The target was a fibroblast growth factor from Otophysi, a group of bony fishes. The binding site spread across several strands, their neighboring loops and a short helical stretch near the start of the chain.

Target sequence: MEASGGQAGVQDYRRRTRLHCLNGGYHLLILPDGAVQGSREEEHRYSVLRIKAVSPGVVVIEGVEAGRFLSMSEDGTLYGSPSVTDESYFLERIEENHYNTYQSQKYGPNWYVGLKKNGNPKNGSRTHIGQKAIFFLPLQLDQMKD

Starting minibinder: ESKEEIREEIKMLAKAIISRAKMYKDVLKDLAEVSGSGSEDEREILAYDSEYTGYSIISLIIELIVQLERLDDDDDDDQ

Co-folded model of the target and the binder:
């Protein structure tokens, strides 16, 4: 009964996941200062995320090491918030190319989480469904590895 | 697209399939645990996640097969 992660209950199955971006092969990072970036480092400590569904198709994404929540501001800027706010909810979908997209629930439709070809975050207001930048493949980490 | 790029895509797809398969096993286990006792909201989320995860595994397997066939189809025209 010793559950990790606060009683390892329902919806804890994605507590250690990396998001691999199709555009340039970057993993999404949430940094301690709230910056969002991409890195090609295969096992970057700040690429480990917890993705938790709060309703069907709606998720909150936490940077486990940074303790911050992926959020999108009203001007489309991605950042890591120290707490969950109404800017921290994303619509998660599997697209026809088998990758996931994440749209701002508050400012959507068509404002996506994305990484540019150079690994920097793409402003949500400049995204659309035709771009490689917005497609992510979730990669679940082994929970038994220390 | 070069054969090396196709091989890297295949490796990433395989990792993704394994990851989603682990998720699928866990979500089914959680769904079984809340059956008949959990909240209606928890069951609805888990049912959605189960369908989502299962669909993604099937889609990734199909894409993996497509990429494997690209390696075979490039034998004569490998550039």
């Amino acid at each position: 009964m010793e559950a990790s992660g606060g009683q390892a209950g329902v919806q804890d199955y994605r507590r250690r996941t990396r998001l691999h971006c199709l555009n340039g092969g970057y993993h999404l990072l949430i940094l301690p200062d709230g910056a969002v970036q991409g890195s090609r480092e295969e096992e970057h400590r700040y690429s480990v995320l917890r993705i938790k569904a709060v309703s069907p198709g709606v998720v909150v994404i936490e940077g486990v090491e940074a303790g911050r929540f992926l959020s999108m501001s009203e001007d489309g800027t991605l950042y890591g918030s120290p707490s969950v706010t109404d800017e921290s909810y994303f619509l998660e979908r599997i697209e026809e190319n088998h990758y996931n997209t994440y749209q701002s629930q508050k400012y959507g439709p068509n404002w996506y989480v994305g990484l540019k070809k150079n690994g920097n975050p793409k402003n949500g207001s400049r995204t659309h469904i035709g771009q490689k930048a917005i497609f992510f493949l979730p990669l679940q980490l082994d929970q038994m590895k220390d | 697209e070069s054969k090396e790029e196709i091989r890297e895509e295949i490796k990433m797809l395989a990792k993704a399939i394994i990851s989603r398969a682990k998720m699928y096993k866990d979500v089914l286990k959680d769904l079984a645990e809340v059956s008949g006792s959990g909240s209606e909201d928890e069951r609805e989320i888990l049912a959605y996640d189960s369908e989502y995860t299962g669909y993604s595994i099937i889609s990734l397997i199909i894409e993996l097969i497509v990429q494997l066939e690209r390696l075979d189809d490039d034998d004569d025209d490998d550039q």

The binder met this site with two helices. Helix 1 ran past target residues L137 to Q140 toward Y13, while helix 2 crossed the target's A53 to G57, I94 and H98. Each round introduced binder mutations into the working design, the best one so far. All structures and binding effects described here were computed, and none was measured in a laboratory.

## Round 1: S19N and D26Q

In this binder, S19N with D26Q was predicted to reduce binding. Both sat in helix 1, where S19 had touched target L139 and hydrogen-bonded to the Q140 backbone, and D26 had rested on target Y13. The variant could not be docked with confidence, leaving the cause unclear, and the starting design was retained.

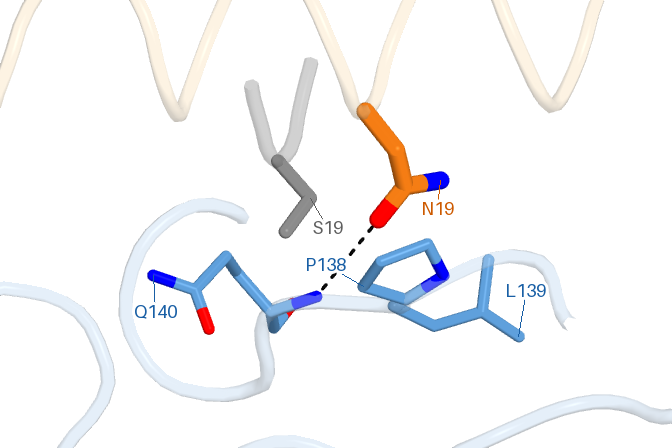
S19N near target P138, L139 and Q140, with the old side chain in gray, the new one in orange and target residues in blue. The close-ups each come from a single predicted structure, whose polar contacts are dashed; the text follows the consensus of the predictions, so the two can differ.

## Round 2: L60A

Upon mutation L60A, the complex was predicted to form more readily. The helix 2 leucine had only grazed target H98 and L137, whereas alanine sat against H98, and binder E63 gained a hydrogen bond to that histidine. Removing bulk may have let the helix settle closer, although a few contacts elsewhere were lost. L60A entered the working design.

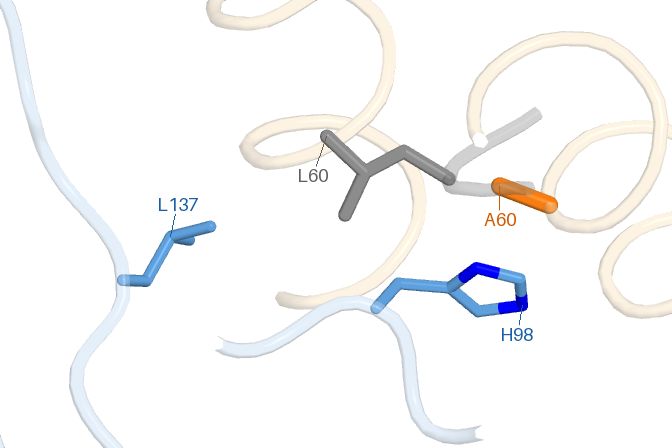
L60A with target H98 and L137.

## Round 3: R20L

The computed effect of R20L on binding was about neutral. From helix 1, arginine had touched target I94 and P138 and hydrogen-bonded to N100 and the H98 backbone. Leucine instead leaned on target Q140 in a shifted pose, with binder E9 bonding to target H20 and binder M12 reaching target L139. These gains apparently offset the losses, and the mutation was not kept.

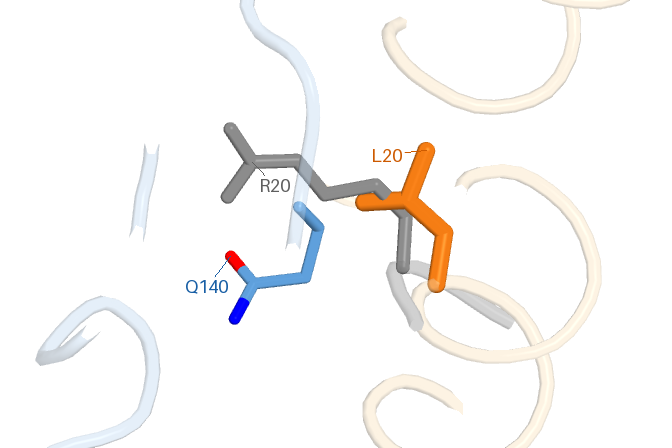
R20L with target Q140, the old binder overlaid on the new pose.

## Round 4: A16L

Modeled next was A16L, which appeared to impair binding. Alanine in helix 1 had lain against target L137, and leucine reached H98 as well. The extra contact brought no benefit, perhaps because the space suited only a small side chain. A16 stayed.

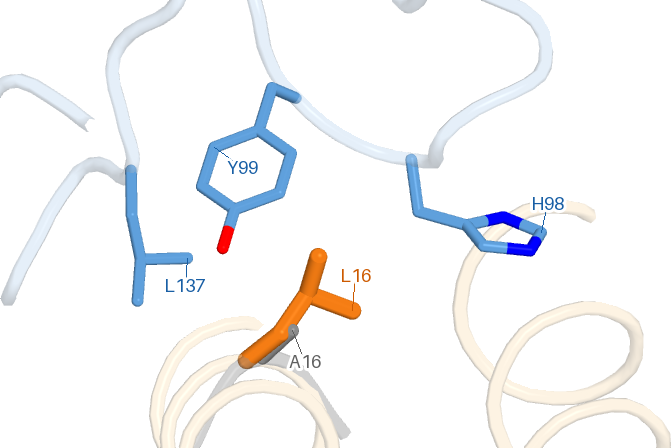
A16L with target H98, Y99 and L137.

## Round 5: S19H and D26E

Relative to the working design, S19H with D26E made the predicted interaction weaker. Histidine exchanged serine's hydrogen bond to the target P138 backbone for one to the Q140 backbone, and touched L139 and Q140. Glutamate remained on target Y13, while binder I45 lost target P56. Neither mutation could be blamed individually, and the pair was set aside.

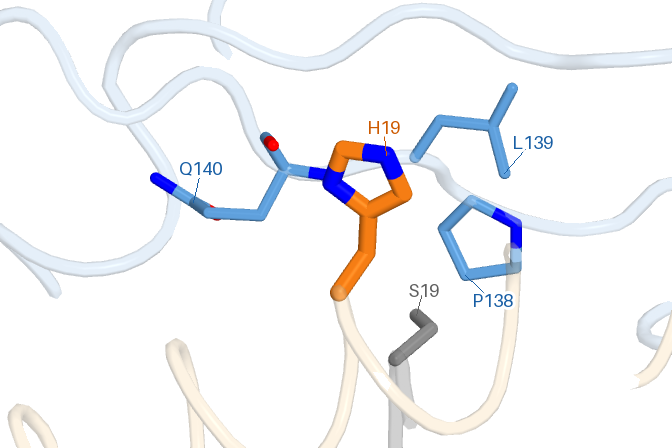
S19H with target P138, L139 and Q140.

## Round 6: I45W

For I45W, the prediction was a large loss of affinity. Isoleucine in helix 2 had nestled against target A53, V54, S55 and P56, and tryptophan yielded no reliable model of the complex. Its broad, rigid ring was probably too large for that surface. I45 was retained.

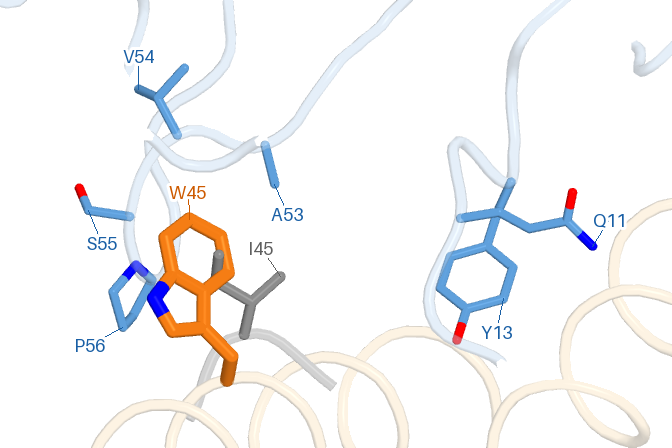
I45W near target Y13, A53, V54, S55 and P56.

## Round 7: M23E

In this binder, M23E reduced predicted binding. Methionine in helix 1 had pressed against target Y13, but glutamate merely brushed R14. The pose moved, and binder R20 lost its hold on target I94 and the H98 backbone. A charged carboxylate was probably a poor substitute for a nonpolar chain beside an aromatic ring, and methionine stayed.

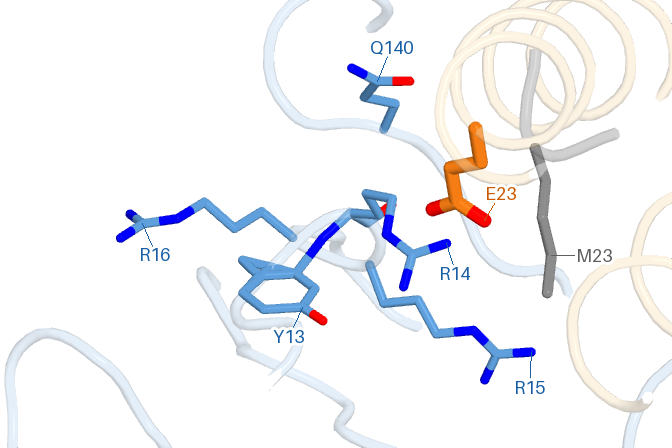
M23E with target Y13, R14 and Q140.

## Round 8: S56R

With S56R, the complex was expected to form far less readily. Serine in helix 2 had touched target I94 and hydrogen-bonded to H98. Arginine kept the I94 contact and bonded to its backbone, but gave up H98, while binder D26 left target Y13. The long, charged side chain may have been hard to accommodate here, and it was rejected.

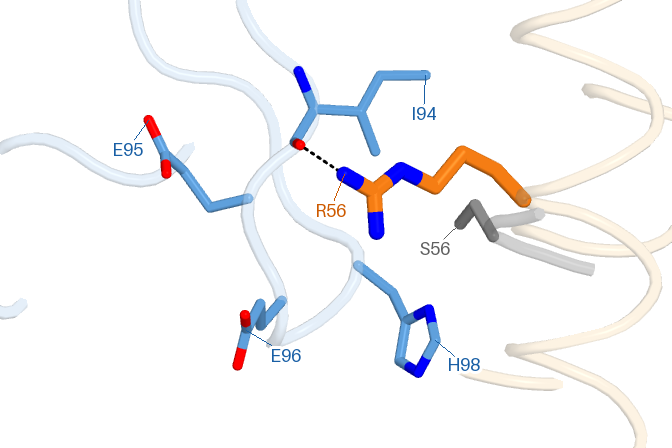
S56R with target I94, E95, E96 and H98.

## Round 9: R20Y and D30A

The modeled effect of R20Y with D30A was detrimental. Tyrosine kept only target P138 from arginine's set of partners. Alanine removed a negative charge near target D12 but made no steady contact, and the salt bridge between binder D49 and target R14 disappeared. Any relief of repulsion seemed insufficient to cover the losses, so the working design was unchanged.

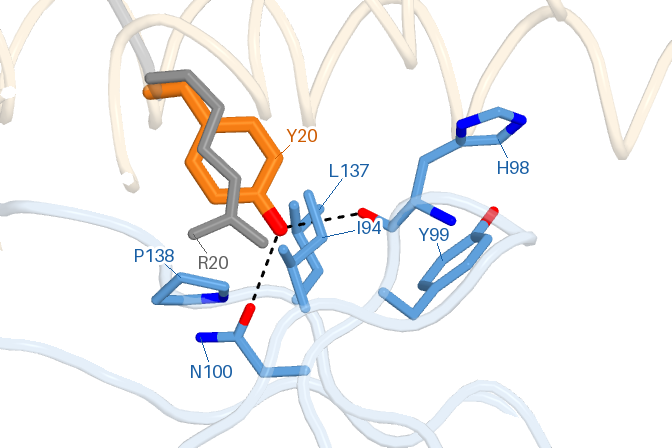
R20Y with target I94, H98, N100 and P138.

## Round 10: Y48H

When Y48H was modeled, it appeared to impair binding. Tyrosine in helix 2 had covered target P56 and G57, whereas histidine reached only P56, and binder E63 lost its hydrogen bond to target H98. The larger ring probably made a better lid for this loop, and Y48 was kept.

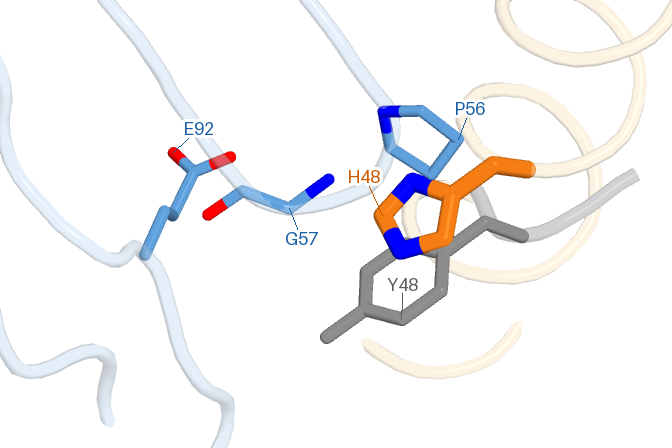
Y48H with target P56, G57 and E92.

## Round 11: V27M

Compared with the working design, V27M weakened the predicted interaction. Both side chains touched target Y13 from helix 1, but with methionine the pose shifted. Binder D26 left Y13, and binder R20 left target I94 and P138. The extra length may have displaced the helix, so valine remained.

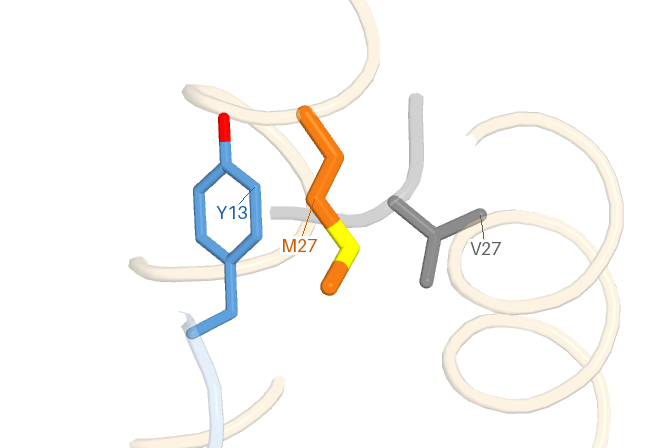
V27M with target Y13.

## Round 12: S56K

The predicted outcome of S56K was a large drop in affinity. Lysine touched target I94 but lacked serine's hydrogen bond to H98. The binder moved, and its M23, D26 and V27 all came away from target Y13. Together with round 8, this suggested that long, positive side chains fitted poorly here. S56 stayed.

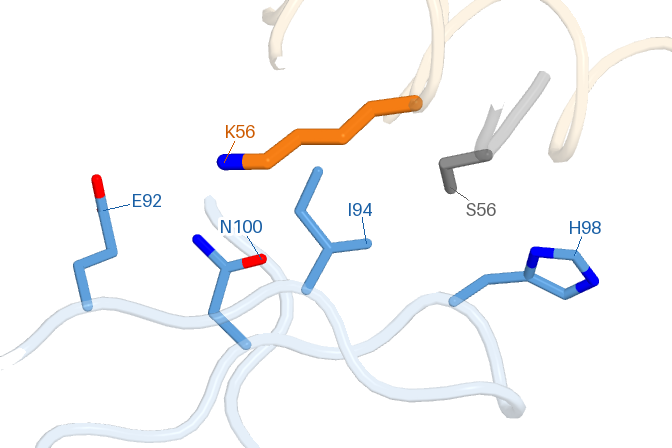
S56K with target E92, I94, H98 and N100.

## Round 13: R20Y and Y52M

In this binder, R20Y with Y52M was predicted to boost binding. In a shifted pose, Y20 gave up arginine's bonds to target H98 and N100, hydrogen-bonded to the P138 backbone and lay against L139 and Q140. In helix 2, Y52 had scarcely reached target I94, while the flexible methionine contacted both I94 and E92. Binder E9 also gained target H20, and binder M12 gained target L139.

R20Y had fared worse alongside D30A, so its partner seemed to matter, but neither mutation here was tested alone. Both joined the working design.

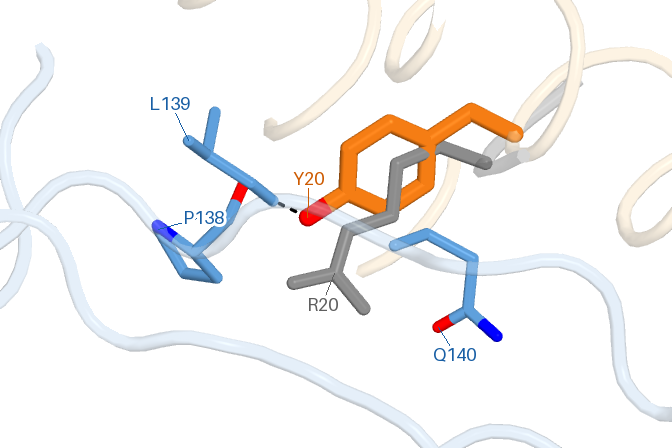
R20Y with target P138, L139 and Q140, the old binder overlaid on the new pose.

## Round 14: L13I

After L13I, the complex was predicted to form about as readily. This helix 1 leucine had made only glancing contact with target L137 and L139, and isoleucine had no consistent partner. The position appeared peripheral, and leucine was left in place.

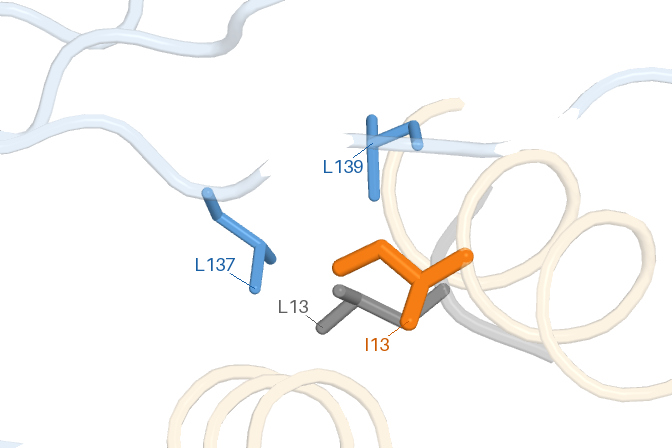
L13I near target L137 and L139.

## Round 15: A16K

The computed effect of A16K on binding was strongly detrimental. In the current pose, alanine rested on target L139, and the lysine variant gave no trustworthy placement. As with A16L, crowding was a plausible cause, possibly compounded by a charge against a nonpolar surface. A16 was retained.

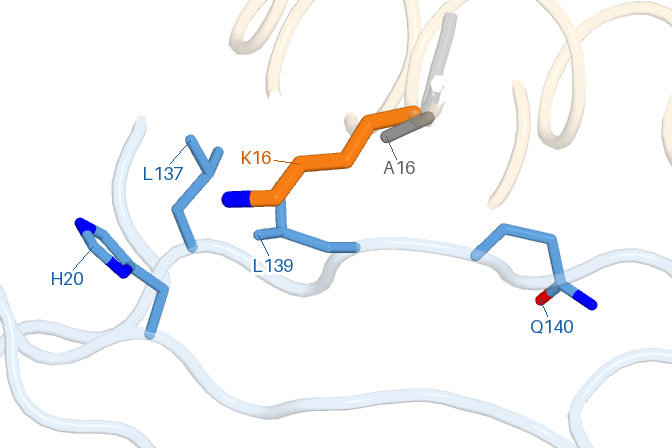
A16K near target H20, L137, L139 and Q140, the variant overlaid on the earlier design's pose.

## Round 16: S19H

Modeled on its own, S19H appeared to enhance binding. Serine had already touched target Q140 and L141 and hydrogen-bonded to D142 and the Q140 backbone. Histidine bonded to the backbones of both Q140 and D142 and lay against all three residues. Binder D26 gained a backbone hydrogen bond to target Y13, although binder K22 lost its salt bridge to target D142.

The ring's wider reach probably suited this stretch of the target. The contrast with round 5 could have reflected the new pose or the absence of D26E. S19H was kept.

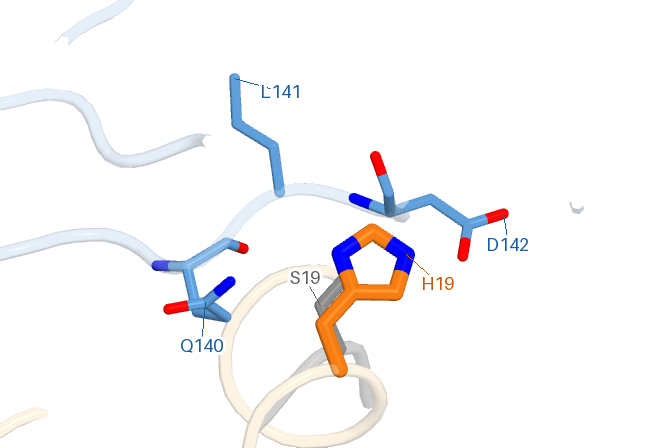
S19H with target Q140, L141 and D142.

## What the predictions favored

The best design carried S19H, R20Y, Y52M and L60A. It had a confidently modeled interface and was predicted to bind far better than the starting design.

Final minibinder: ESKEEIREEIKMLAKAIIHYAKMYKDVLKDLAEVSGSGSEDEREILAYDSEMTGYSIISAIIELIVQLERLDDDDDDDQ

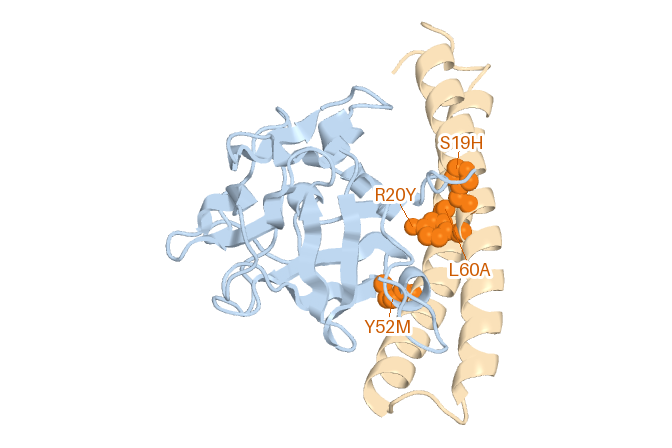
The final complex, with the target in pale blue, the binder in pale orange and the side chains that differ from the start as orange spheres.

On helix 1, the predictions favored H19 and Y20, rings able to lie along the target's P138 to D142 stretch and hydrogen-bond to its backbone. They also favored a small alanine at binder position 16 against target L139, and nonpolar M23 with compact V27 against target Y13.

On helix 2, they favored a medium-sized aliphatic I45 on target A53 to S55, and a large aromatic Y48 over target P56 and G57. Flexible M52, introduced together with Y20, covered target E92 and I94, while binder D49 paired with target R14. Near target I94 and H98, small residues were preferred at binder positions 56 and 60.

The changes to avoid, by these predictions, were added bulk at binder positions 16, 27 and 45, a negative charge at 23, a smaller ring at 48 and, especially, long positive side chains at 16 or 56.